# A helical minibinder for mannose-6-phosphate isomerase

The starting design is a 91-residue minibinder that lays two helices against an archaeal mannose-6-phosphate isomerase. All structures and changes in binding described here are computed, not measured.

Starting design: SNEEMKELKEELREIRRKIRKLFKRAAKLRKQVSKLEREIRDNPGMAERERRRKERRIRKLNRKLDVIVEKVVKLEEMEYEVKKKMRKLAQ

Target: MIAKVNVEGEVRKLDKPWSPVDLAKVNNQVIRLARLEGEFHWHKHTDEDELFYVFKGEIVIQLRDQPNIRLKEGEMAVIPKNVEHCPKSIKTSYVLLFEPFVLKTKGD

The predicted pose of the binder on its target:
Amino acid sequence: MIAKVNVEGEVRKLDKPWSPVDLAKVNNQVIRLARLEGEFHWHKHTDEDELFYVFKGEIVIQLRDQPNIRLKEGEMAVIPKNVEHCPKSIKTSYVLLFEPFVLKTKGD
Amino acid sequence: SNEEMKELKEELREIRRKIRKLFKRAAKLRKQVSKLEREIRDNPGMAERERRRKERRIRKLNRKLDVIVEKVVKLEEMEYEVKKKMRKLAQ
Repeated sequence: MIAKVNVEGEVRKLDKPWSPVDLAKVNNQVIRLARLEGEFHWHKHTDEDELFYVFKGEIVIQLRDQPNIRLKEGEMAVIPKNVEHCPKSIKTSYVLLFEPFVLKTKGD
Repeated sequence: SNEEMKELKEELREIRRKIRKLFKRAAKLRKQVSKLEREIRDNPGMAERERRRKERRIRKLNRKLDVIVEKVVKLEEMEYEVKKKMRKLAQ
């Protein structure tokens, strides 16, 4: 049976920041939902690209050698593999992540 | 020159201080928003008037957070430009 996911409903269940939950698998990739608030740590994913899509709120993805990327509600960006980054969110925000299932949230 | 680098380092330090201060203020506002959100979520039988009052408070807090976001974005643009000047000067 094909299951439907209500992303708004999943947002209401999340209370722990920086702890993505799996919403749906697509081949060897997964869509994850994460609550973001404050500043994470600098990290990278050696072998994996990572898509950020802002479902609610607004985030900044900090980068080393280029301007930071500001993502408003409804915007997305792909952080390529091996690119060091540090997400932060001044107001509590919720992002969908599209990434390989094996990707480690805290980085490599 | 050494004097130019010293001035840029001081400018960078001041920009970072302002960002840190704003981030601390934002953290206090975020905590208030989170508390209100939990009260609504954790009490599904809450009276409609009470829920609406809490939702209005959340909207006011989020407007204050939006102002902080814009200030930080401008400061981060300044920070980037100062860092760029410092890199060029060090070459």

Binder residues F23, R30, V69 and V72 surround I90, a hydrophobic residue on a target loop. Along the second helix, binder D66, E70 and E76 form salt bridges with target K91, R70 and K88, respectively. Each new design is compared with the baseline, the best design so far. Substitutions are always in the binder.

## The surface around target K88 and I90

The first design is E37→V/E76→M. Binder E37 only grazes target R35, while E76 pairs with target K88. Think of this pair as a predicted upgrade to binding; both substitutions enter the baseline.

V37 makes no lasting contact. M76 lies against target V60, Q62 and K88 and makes a backbone hydrogen bond to target N68. Binder F23, I68 and E79 gain contacts with target K88, I90 and Q62, respectively, though binder R30 stops packing against I90. Broader packing may outweigh the lost salt bridge, but neither substitution is tested alone.

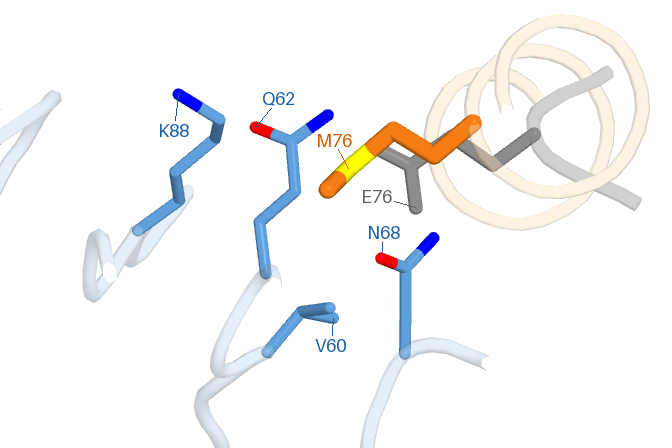
E76→M beside target V60, Q62, N68 and K88, with the old side chain gray, the new one orange and target residues blue. Each close-up shows one of several predicted models, with close polar atoms joined by dashes; the text goes by what most predictions agree on, which may be fewer bonds.

V69→Y/V72→W replaces two valines touching target I90, with V69 also reaching target E58 and K91. Per the model, it probably impairs recognition severely. Y69 trades the K91 contact for a hydrogen bond to target R70, and W72 adds target V60 and K88. These contacts do not explain the loss, though two large rings may crowd the helix.

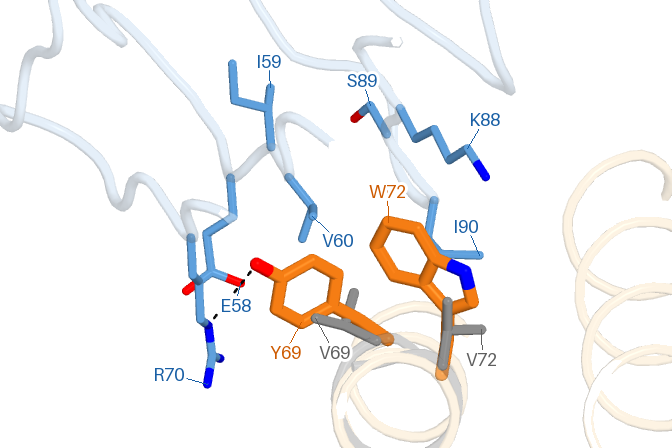
V69→Y/V72→W among target E58, V60, R70, K88 and I90.

L65→F/E70→T changes a leucine resting on target K91 and a glutamate that bridges to target R70 near the like-charged target E58. As modeled, it appears to weaken binding greatly. No reliable pose emerges; losing the salt bridge may cost more than relieving the repulsion saves.

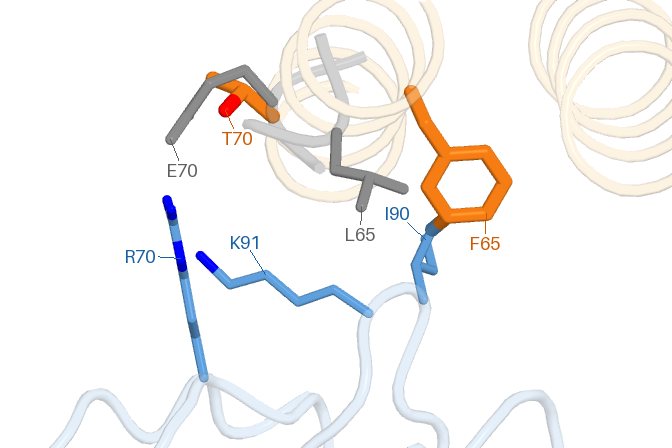
L65→F/E70→T near target R70, I90 and K91.

## The target's G38 and I90 loops and their flanks

In F23→Y/R30→L, the original phenylalanine touches target G38, E39, K88 and I90. The arginine lies along target E37 and K91 and hydrogen-bonds to the I90 backbone. The predicted outcome for target engagement is a loss. Y23 misses K88, and L30 keeps the packing but cannot supply that hydrogen bond. Either could contribute, as could contacts lost at binder S34, L65 and I68.

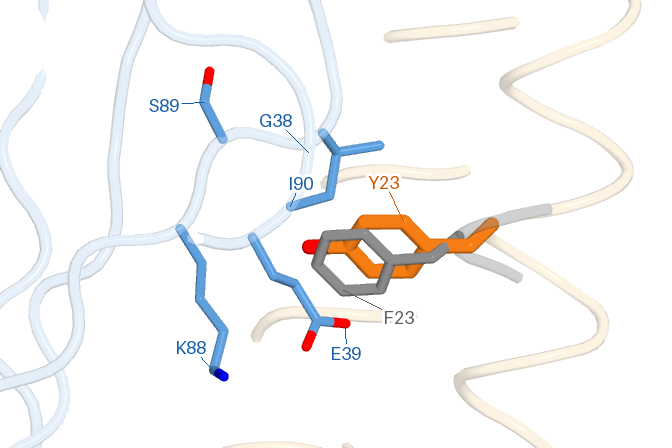
F23→Y beside target G38, E39, K88 and I90.

F23→W/V73→L alters the same phenylalanine and a valine resting against target R70. Under these substitutions, the interface is expected to become much weaker. The binder cannot be placed with confidence, perhaps because both sites have little room for bulk.

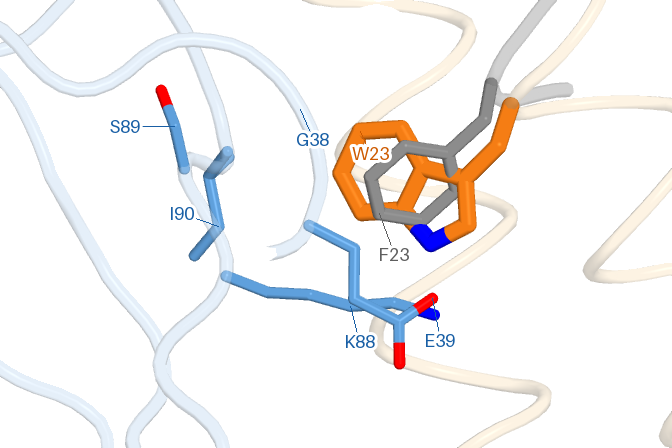
F23→W near target G38, E39 and I90.

Next is I68→L/R87→Y. I68 touches target I90, while R87 bonds to the backbone of target R64 and pairs with target D65. The computed verdict is a greatly impaired binder. L68 loses steady contact, Y87 rests on target Q66 and P67 instead, and binder S34 and R41 lose polar contacts. The new packing apparently cannot replace what is lost.

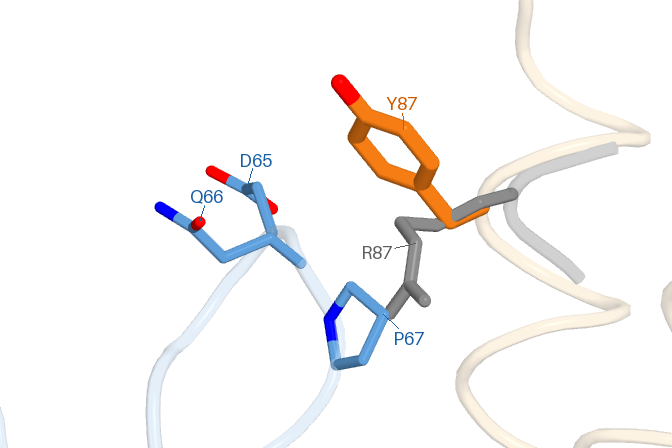
R87→Y near target D65, Q66 and P67, with the old binder overlaid on the new pose.

L65→W/E70→Q revisits the packing against target K91 and the salt bridge to target R70. Think of it as a large predicted downgrade. The binding geometry is uncertain, but the design again combines a bulky ring at 65 with lost charge at 70, and either may be responsible.

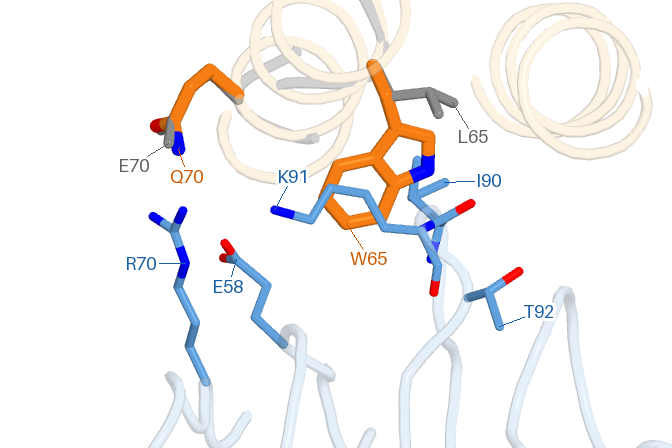
L65→W/E70→Q, overlaid on the earlier pose, near target E58, R70 and K91.

F23→W/R41→Y changes the ring beside target G38 and I90, plus an arginine that bonds to the backbone of target R12 and pairs with target D15. Per the model, recognition probably suffers badly. W23 keeps the ring's partners, but Y41 finds none, and binder S34, L65 and I68 lose contacts. Removing the charged anchor plausibly loosens the first helix, although tryptophan may share the blame.

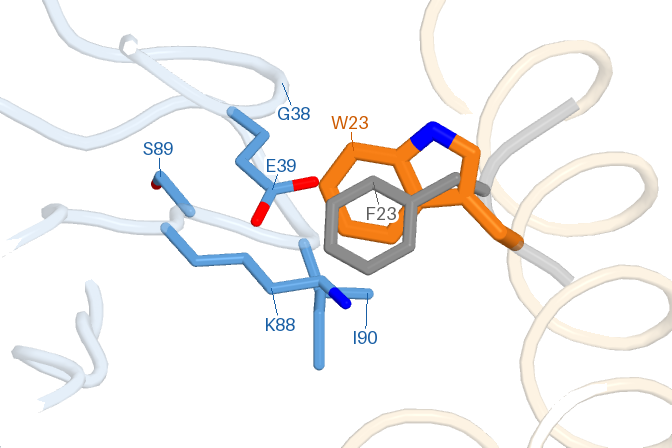
F23→W among target G38, E39, K88 and I90.

R30→V/V69→R replaces the arginine bonded to the backbone of target I90 and the valine touching target E58, I90 and K91. The modeled pair appears to impair binding sharply, leaving no dependable pose. A valine side chain cannot make the hydrogen bond, and arginine may sit poorly beside I90 and the positive K91.

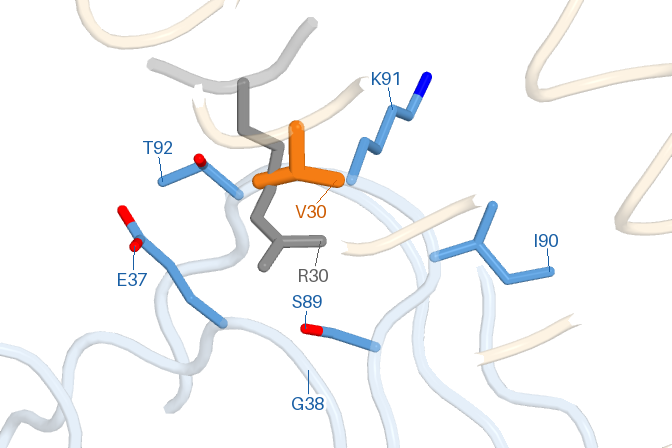
R30→V beside target E37, I90 and K91.

## Along the binder's second helix

In M76→Q/K83→Q, the methionine covers target V60, Q62 and K88, while the lysine merely brushes target W42, Q62 and L63. The predicted outcome is a large loss of engagement. New contacts cannot be assigned, but glutamine at 76 offers neither methionine's hydrophobic surface nor a charge to attract K88, which may matter.

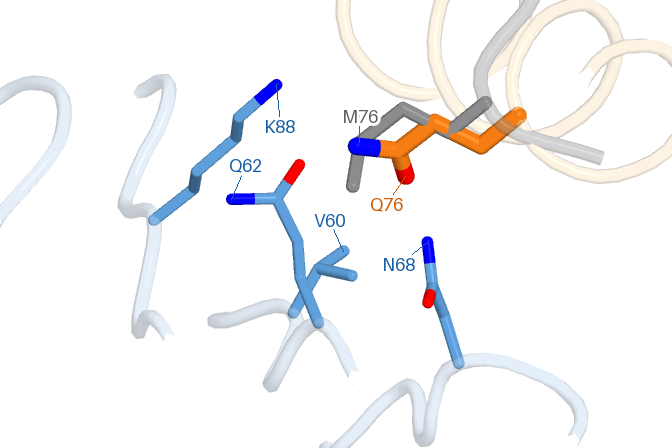
M76→Q near target V60, Q62, N68 and K88.

L65→P/V73→Q replaces side chains lying against target K91 and R70, respectively. Under this pair, the interface is predicted to become far weaker. No trustworthy arrangement results. Proline may disrupt the helix, and glutamine puts a longer, polar group at a packing site.

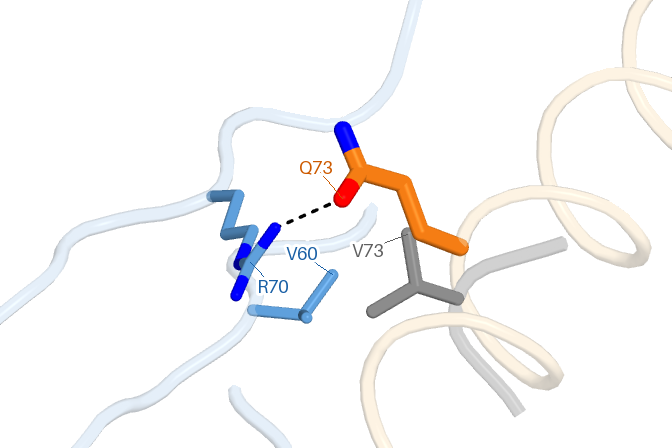
V73→Q beside target V60 and R70.

S34→A/V69→R changes a serine hydrogen-bonded to target R35, along with the valine beside target I90. The modeled verdict is a much poorer binder, with its placement unresolved. Arginine at 69 is again suspect, though alanine also removes the serine's hydroxyl.

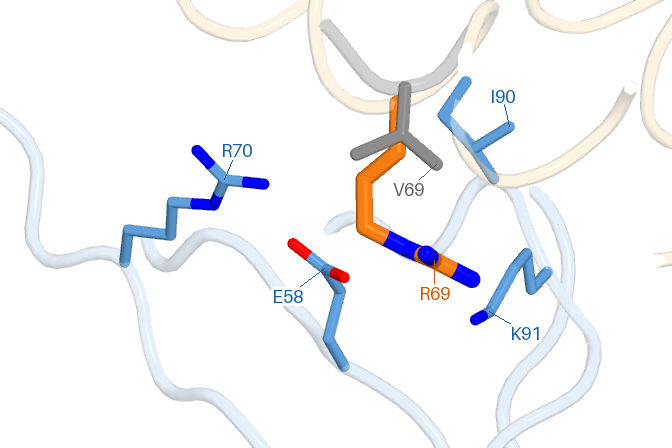
V69→R, overlaid on the earlier pose, near target E58, R70, I90 and K91.

E70→Q/K83→M alters the salt-bridge partner of target R70 and the lysine skimming target W42, Q62 and L63. Think of it as a major downgrade in predicted binding. Q70 still hydrogen-bonds to R70, while M83 has no stable partner. Because K83 makes so little contact, the lost charge at 70 seems the likelier cause, although it is not isolated.

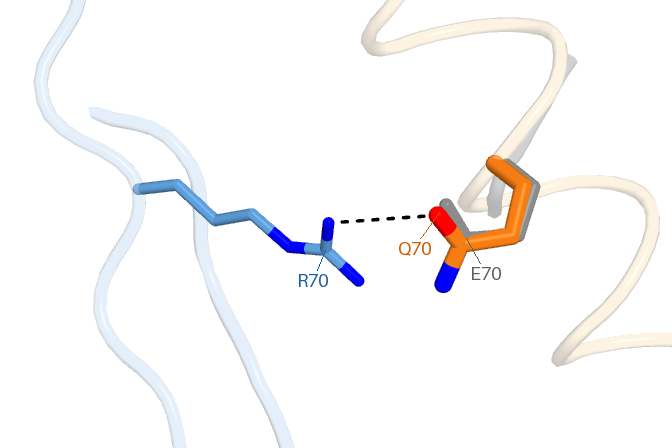
E70→Q beside target R70.

V73→L/E79→K changes the valine against target R70 and a glutamate hydrogen-bonded to target Q62. Per the model, recognition probably falls steeply. The complex is too uncertain to read, so leucine's extra reach and the charge reversal both remain possible causes.

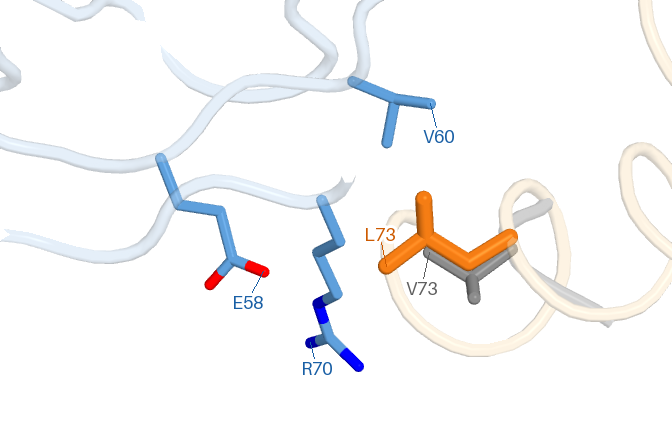
V73→L, overlaid on the earlier pose, near target E58, V60 and R70.

V73→I/E79→T acts on the same contacts with target R70 and Q62. In the model, it appears to harm binding greatly, again without a settled pose. Even one added carbon at 73 may be too much, or threonine may be too short to reach Q62.

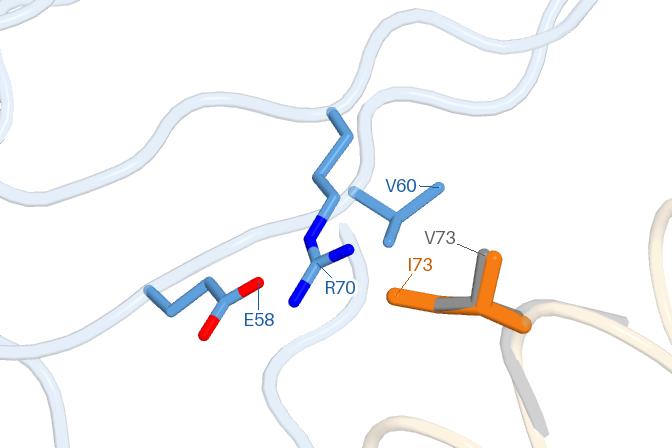
V73→I near target E58, V60 and R70.

## The target segment from K88 to K91

F23→M/M76→D replaces the ring touching target G38, E39, K88 and I90 and the methionine over target V60, Q62 and K88. The predicted outcome for engagement is an improvement, and both substitutions join the baseline.

M23 keeps G38 and I90, D76 forms a salt bridge with K88, and binder E79 loses its bond to Q62. Flexible methionine may fit between the loops better than a ring, and short aspartate may place its charge well. Their contributions cannot be separated.

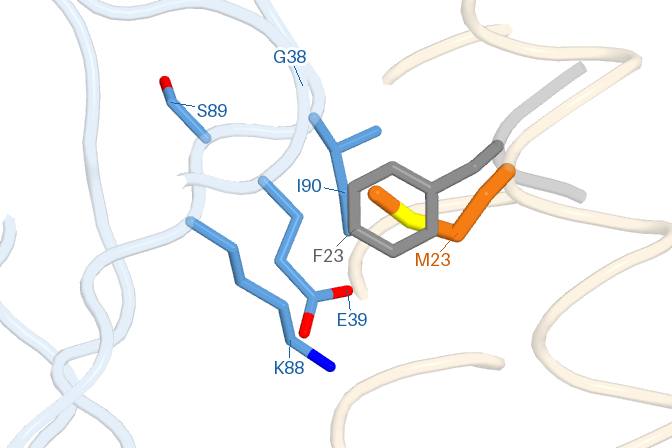
F23→M beside target G38, E39, K88 and I90.

In N62→E/V69→I, the asparagine has no regular target partner, and the valine in this baseline touches only target I90. Under these substitutions, the predicted interface stays about as strong, so the baseline stands. E62 just brushes target K91, and I69 reaches target E58, I90 and K91. A modest aliphatic extension seems tolerated here, without clear benefit.

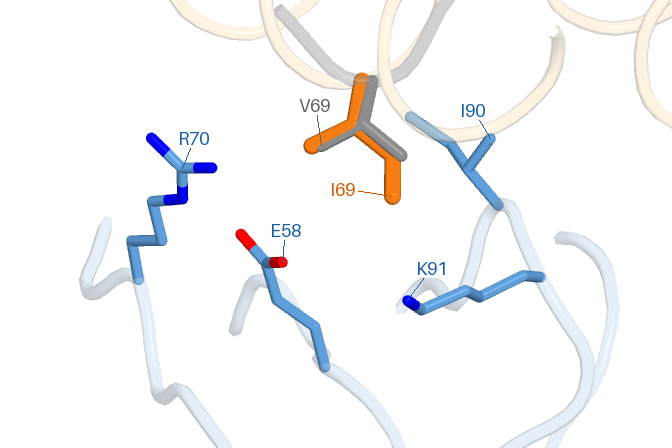
V69→I among target E58, R70, I90 and K91.

## The whole interface

The best design carries F23→M/E37→V/E76→D relative to the start. It is predicted to bind far better, and its modeled interface is confident.

Final design: SNEEMKELKEELREIRRKIRKLMKRAAKLRKQVSKLVREIRDNPGMAERERRRKERRIRKLNRKLDVIVEKVVKLDEMEYEVKKKMRKLAQ

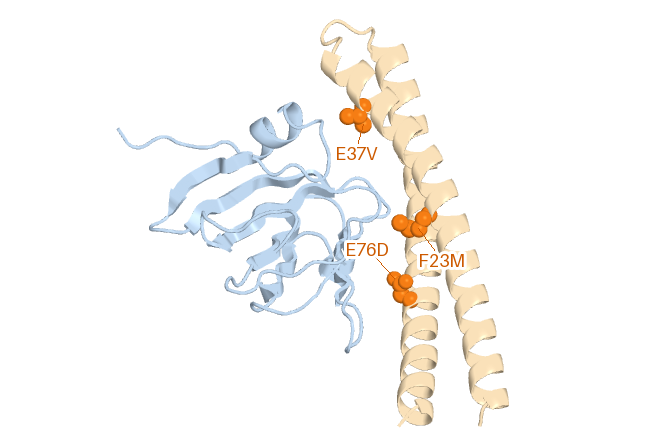
The final complex, with the target pale blue, the binder pale orange and side chains that differ from the start as orange spheres.

The predictions favor modestly sized hydrophobic side chains around target I90: methionine at binder position 23, valine or isoleucine at 69, and valine at 72. Beside these, they favor acidic residues at 66, 70 and 76, facing target K91, R70 and K88, although methionine also serves at 76.

Binder L65 and V73 cushion target K91 and R70, while binder Y80 covers target Q66 and P67. On the first helix, R30, S34 and R41 provide polar anchors to the target's I90 backbone, R35 and D15, respectively.

Because substitutions come in pairs, the cautions are inferences. The predictions disfavor aromatic rings at 65, 69 and 72, tyrosine or tryptophan at 23, arginine at 69, larger residues at 73, glutamine at 76 and proline within the helix. They also argue against neutralizing binder E70 or giving up the arginines at 30, 41 and 87.